The target is a GNAT family N-acetyltransferase from Streptomycetaceae.

Target sequence: MDYKIGTARPEDWARLRELRLDALRDPVARVAFIETYEDGLERSEESWRRRATPITEGGASTTVFAADADGSWVAMLALLDETADGTVPPQLHIVGVYTRPEYRGTGLAEELFRTAVNWAWDNTGAERVRLWVHGDNPRARAFYARLGFTPTGQTMAFPPRPDETEYELAMERPQS

Starting minibinder: MSEIDRLGFAVHRELYAAAGGDYAALKKILIAIAESPDDRPLEFVLPDGRRITIPSEDVRKLKHLVRRYWWKRLKW

Folding the sequences together gives this model.
Amino acid sequence: MDYKIGTARPEDWARLRELRLDALRDPVARVAFIETYEDGLERSEESWRRRATPITEGGASTTVFAADADGSWVAMLALLDETADGTVPPQLHIVGVYTRPEYRGTGLAEELFRTAVNWAWDNTGAERVRLWVHGDNPRARAFYARLGFTPTGQTMAFPPRPDETEYELAMERPQS
Amino acid sequence: MSEIDRLGFAVHRELYAAAGGDYAALKKILIAIAESPDDRPLEFVLPDGRRITIPSEDVRKLKHLVRRYWWKRLKW
């Protein structure tokens, strides 16, 4: 499986939209998303361009993607900029994780996450990278542990289904 | 977890049930609450035509919850 990893630019909005909409209608993956397929369909081109605009160019998030030889996106995640919040350590927040079924179990997801974390360290003042994992997802929790994410001790109700719990995991910036 | 956080989650569960488990409708309400500049009562018309009113106390609790835990994620 050949792929290349990059960071999104506003010009990539249509490829981002295409993969995101596929993720939002994937019956396995969509149960973990806060955004719905209907939400994604309602989003304007300008809104997609803003989502594709990286933090380093004034955007609210940076999208890291993997593309096949044809340039079609096969995986992505977004890093939300939480470095200016004032009350938490400066951090980035991973959301929107999706890998097409054919690329699962191939090592792509690990490479995508390591690229994203390294991007955070190289391009922002973030002291940590965090994410929320659903309590009923032991495979994802094991994957994150292998990458070096550890529990922060925080939990919260999952917004779409409040009887379900999410657990916060974080990776600290390496000391140099 | 603070007491205000715990109360906000309880109101979140009640609103979810009142919306009939319709998360698309609930999400729009939560975003409107988080964007509201004050804690005044808010009214919403659900997709099935029912009208719900969120009293000031619940607006305050939900606003705190959403802004603290979900805001950037919901807006993304």

All structures and effects on binding described here are computational predictions, not measurements.

## Mutant 1: L26→S, R73→K

Binder L26, in helix 2, has no steady target contact. Binder R73, in helix 4, lies against target I34 and V95 and forms a salt bridge with E166. The double mutant is a much poorer predicted binder, so the starting design stays.

No reliable bound arrangement emerges. Lysine keeps the charge but lacks arginine's broad, flat guanidinium group, while serine could undermine the binder's own fold. Either substitution may be responsible.

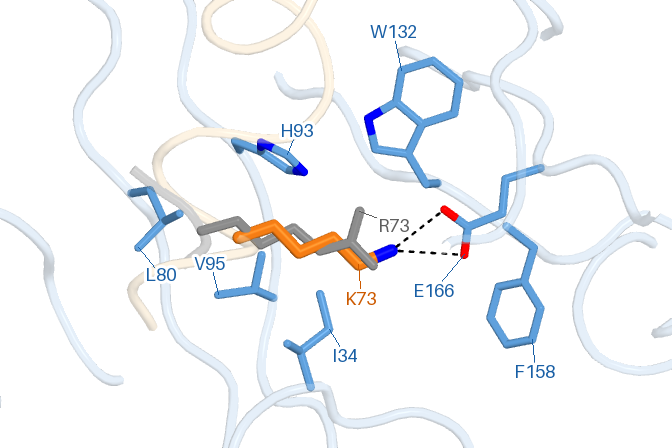
R73→K, with the old side chain in gray, the new one in orange, and target residues including I34, V95 and E166 in blue. Throughout, dashed lines are the polar contacts of just the one model drawn; the text counts only contacts that most of the models share.

## Mutant 2: L7→E

Binder L7 sits in helix 1 and makes no lasting contact with the target. Glutamate here is predicted to strengthen binding and is carried forward.

E7 does not engage the target either, so contacts do not explain the gain. A charged side chain may simply suit this part of the helix better.

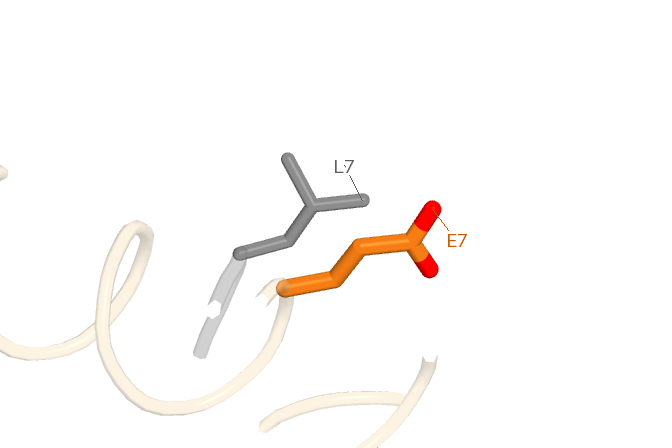
L7→E, with no target residue near enough to show.

## Mutant 3: E14→R, A24→S

Neither binder E14, in helix 1, nor A24, in helix 2, consistently touches the target. This mutant is a better predicted binder than the best design so far, and both substitutions are kept.

The new residues also stay off the target, leaving the cause, and each one's share in it, unclear.

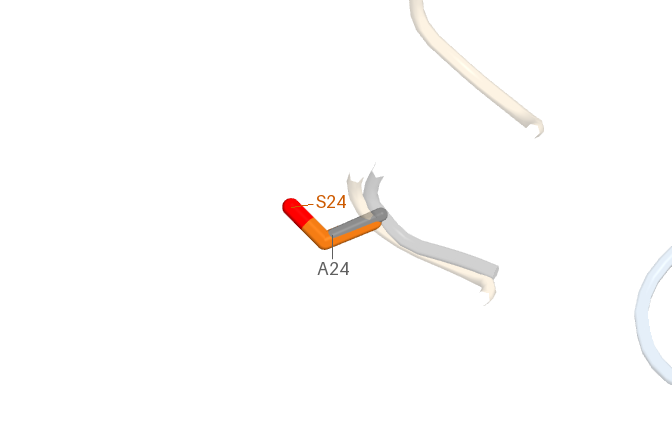
A24→S, with no target residue close enough to draw.

## Mutant 4: H12→Q, R68→K

Binder H12, in helix 1, rests on target P159 and P162 and hydrogen-bonds to the P159 backbone. Binder R68, in helix 3, has no regular target partner. Together the substitutions are predicted to weaken binding sharply, and both are dropped.

Q12 only grazes the two prolines, and binder Y16 loses its contact with target R161. A looser fit against this proline-rich loop is a plausible cause, although R68→K could contribute.

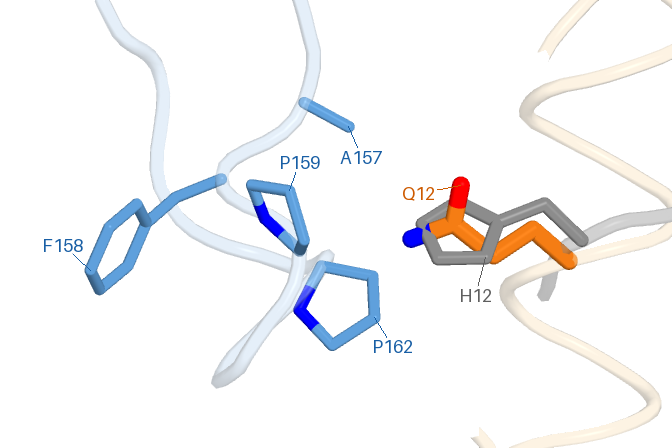
H12→Q beside target A157, F158, P159 and P162.

## Mutant 5: F9→N, Y23→M, R73→E

Binder F9, in helix 1, covers target M156 and A157. Binder Y23, in helix 2, touches target I34, T36, P159 and P160 and hydrogen-bonds to the I34 backbone. Binder R73 now meets target H93 and W132 as well as I34, V95 and E166. The result is a far poorer predicted binder, and it is discarded.

The mutant cannot be placed on the target with confidence. It gives up two aromatic rings and puts a negative charge where arginine pairs with target E166. Any of these changes could be costly.

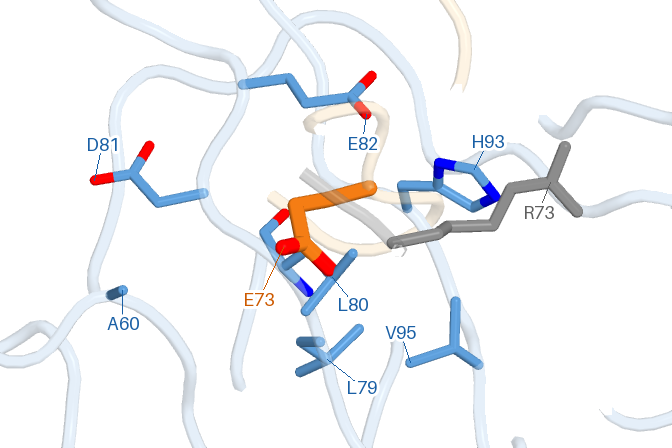
R73→E laid onto the earlier design's pose, near target residues including D81, E82, H93 and V95.

## Mutant 6: H12→Q, P41→E

Binder H12, the partner of target P159 and P162, changes along with binder P41, a loop residue without steady target contacts. Binding is predicted to weaken greatly, so neither substitution is kept.

Q12 merely brushes target F158, P159 and P162. Binder Y16 gains a hydrogen bond to the target P160 backbone, which apparently does not compensate.

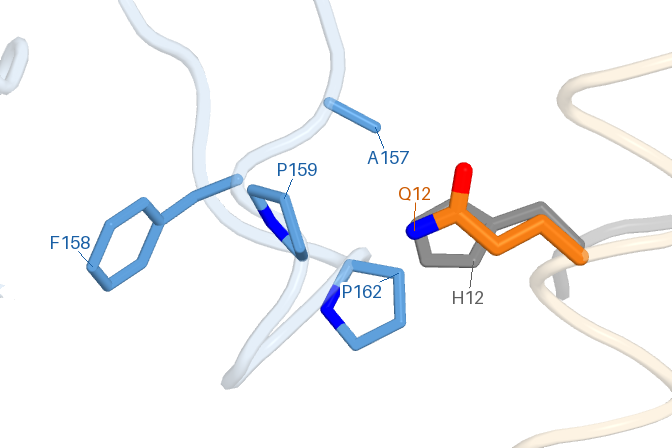
H12→Q with the target loop residues F158, P159 and P162.

## Mutant 7: H12→Q

Here the only change is to binder H12, with its ring against the target prolines and its hydrogen bond to P159. The single mutant is a much poorer predicted binder than the best design so far, which stays in place.

Q12 again makes only glancing contact, and binder Y23 loses target T36. In this background H12→Q is enough to cause the loss, probably because flexible glutamine settles against the loop less well than the flat ring.

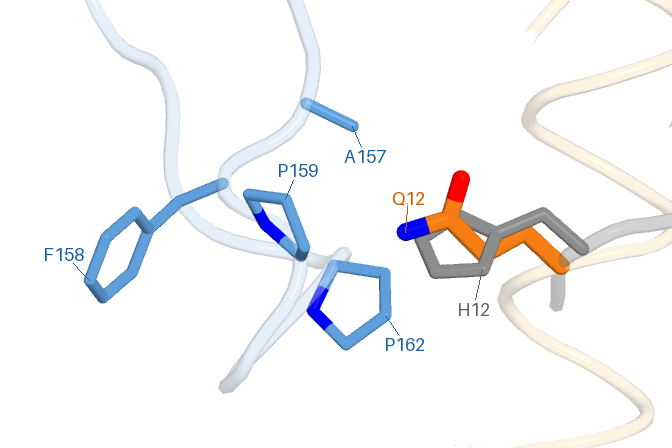
H12→Q alone, next to target A157, F158, P159 and P162.

## Mutant 8: H12→Q, L65→V, W70→Y

Binder H12 contacts target P159 and P162, while binder L65, in helix 3, has no stable target contact. Binder W70, in a loop, leans on target M156 and P159. This combination is predicted to strengthen binding, and all three substitutions enter the best design so far.

Y70 keeps the tryptophan's partners, V65 stays off the target, and Q12 now sits against target P162. Elsewhere, binder M1 reaches target T155, binder R13 hydrogen-bonds to the target P162 backbone, and binder Y69 meets target W132. Smaller side chains at 65 and 70 may let the binder seat differently, though their roles cannot be separated. A substitution that is harmful alone can thus belong to a favorable combination.

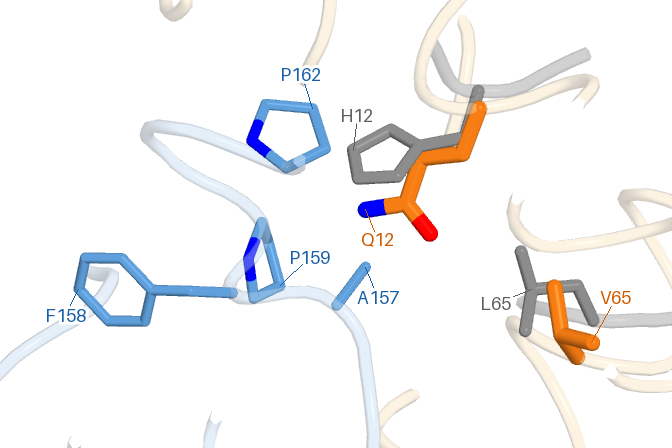
H12→Q and L65→V, with target A157, F158, P159 and P162.

## Mutant 9: K72→F

Binder K72, in helix 4, forms a salt bridge with target D85 and a hydrogen bond to the D81 backbone. Phenylalanine makes a far poorer predicted binder and is not kept.

The ring can form neither bond and instead lies against target H93, W132 and M156. The binder shifts: its F9 trades target M156 for P159 and P162, its Q12 swaps P162 for a hydrogen bond to the P159 backbone, and its M1 leaves T155. The lysine probably helps fix the binder's orientation.

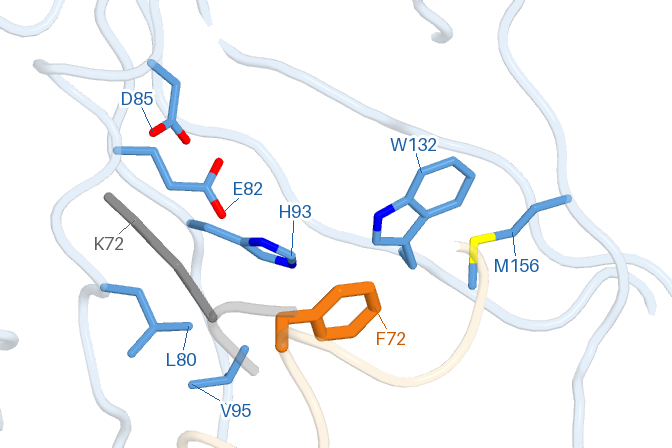
K72→F among target residues including D85, H93, W132 and M156.

## Mutant 10: Q12→K

In the best design so far, binder Q12 rests against target P162. Lysine is predicted to weaken binding substantially, so glutamine remains.

K12 hydrogen-bonds to the target P159 backbone, and binder Y16 to that of P160. However, binder M1 loses target T155, binder F9 loses target A157, and binder R13 loses its hydrogen bond to target P162. The overall fit along this loop seems to matter more than a bond to P159.

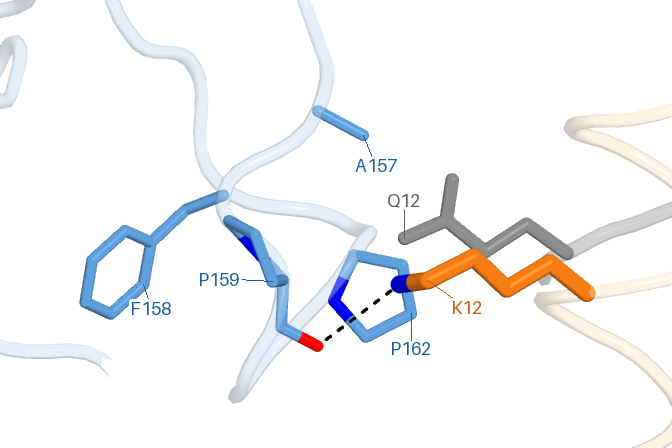
Q12→K near target A157, F158, P159 and P162.

## Mutant 11: Q12→I

A branched, nonpolar side chain replaces binder Q12 at its contact with target P162. This mutant is a poorer predicted binder and is set aside.

I12 still touches P162. Binder Y16 and Y70 gain hydrogen bonds to the backbones of target P160 and A157, and binder K72 meets target E82, but Y16 loses target R161. These mixed changes do not clearly explain the decline.

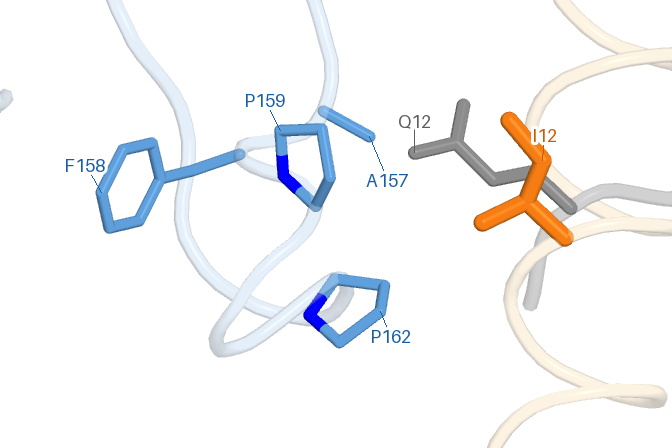
Q12→I alongside target A157, F158, P159 and P162.

## Mutant 12: I4→L, Y69→F

Binder I4, in helix 1, has no persistent target contact. Binder Y69, in helix 3, lies against target W132 and M156 and hydrogen-bonds to Q154. Predicted binding is essentially unchanged, and the substitutions are not adopted.

F69 keeps both nonpolar contacts without the hydrogen bond, suggesting that the hydroxyl is dispensable.

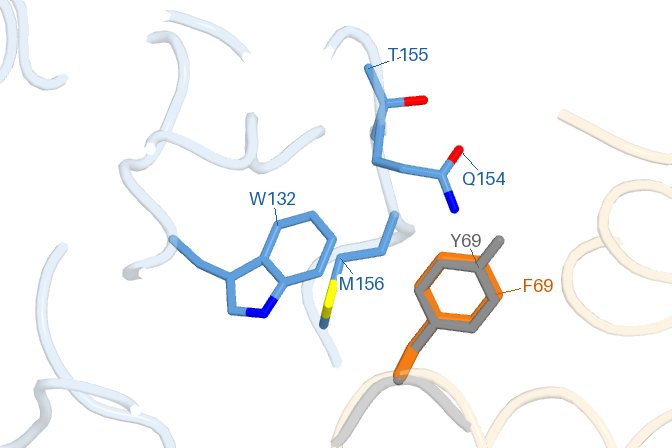
Y69→F with target W132, Q154, T155 and M156.

## Mutant 13: F9→V, Y23→V, W76→M

Binder F9 covers target M156 and A157, and binder Y23 bridges the target loops carrying I34 and P159. The binder's terminal W76 nestles among target R20, R51, A78, L80, V95 and G96, hydrogen-bonding to S61 and, through its backbone, to R43 and R51. Replacing all three is predicted to weaken binding severely, and none of the changes is retained.

No dependable complex is predicted. The smaller side chains probably cannot fill the space left by the rings, but the loss cannot be assigned to any one position.

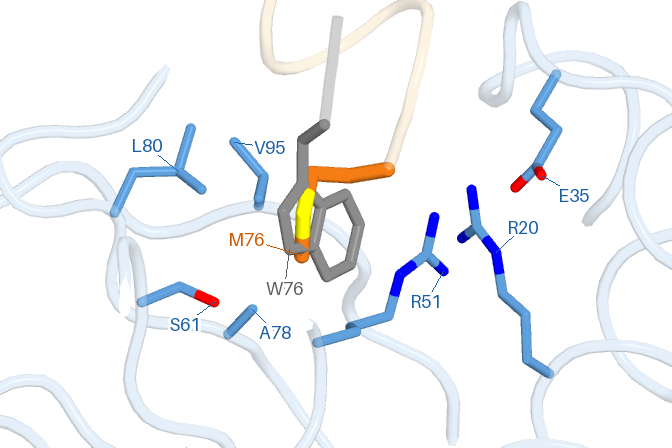
W76→M amid target residues including R20, R51, S61, L80 and V95.

## Mutant 14: Y69→Q

This substitution removes the binder ring that meets target W132 and M156, along with the hydroxyl bonded to Q154. It yields a much poorer predicted binder, so tyrosine stays.

Q69 only skims target R130, W132 and M156. Since phenylalanine is tolerated, aromatic packing is probably what this position supplies.

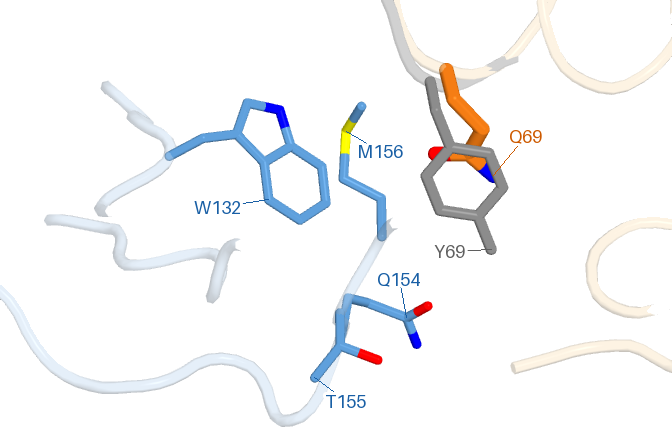
Y69→Q beside target W132, Q154, T155 and M156.

## Mutant 15: R13→M, Y69→A, R73→H

Binder R13, in helix 1, lies along target P162 and D163, hydrogen-bonding to the first's backbone and forming a salt bridge with the second. Binder Y69 contacts target W132, Q154 and M156, and binder R73 contacts target I34, H93, V95 and E166. Predicted binding is far weaker than for the best design so far, and the mutant is dropped.

Its position on the target is uncertain. Losing two salt-bridging arginines and an aromatic ring is a likely cause, though their separate costs are unknown.

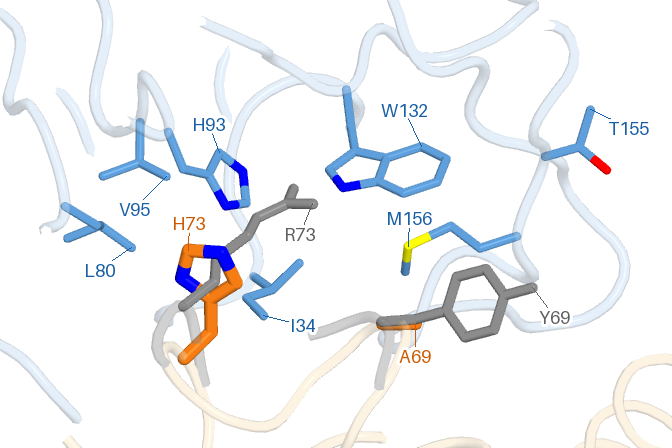
R73→H and Y69→A laid onto the earlier design's pose, with target residues including I34, H93, W132 and M156.

## What the target wants

The overall best design is mutant 8, carrying L7→E, H12→Q, E14→R, A24→S, L65→V and W70→Y. It is a far better predicted binder than the start, with a confidently modelled interface.

Final sequence: MSEIDREGFAVQRRLYAAAGGDYSALKKILIAIAESPDDRPLEFVLPDGRRITIPSEDVRKLKHVVRRYYWKRLKW

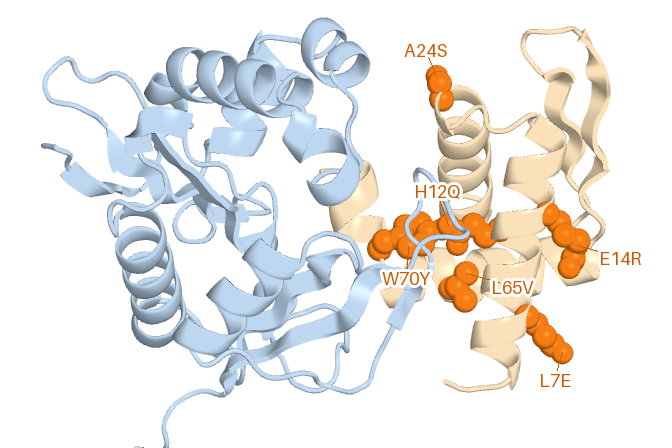
The final complex, with the target in pale blue, the binder in pale orange, and side chains that differ from the start as orange spheres.

The predictions favor an aromatic ring at binder position 69, against target W132 and M156, and lysine at binder position 72, paired with target D85. They also favor keeping the binder's aromatic F9, Y23 and W76, and its R13 and R73 opposite target D163 and E166, although that evidence comes only from combined substitutions.

Against the target's proline-rich loop, the preference at binder position 12 depends on context. Histidine does better than glutamine alongside L65 and W70, while glutamine does better than lysine or isoleucine alongside V65 and Y70. Positions outside the interface can also improve predicted binding. The predictions argue against stripping aromatic packing, removing salt bridges, or accepting a new hydrogen bond at the expense of the surrounding fit.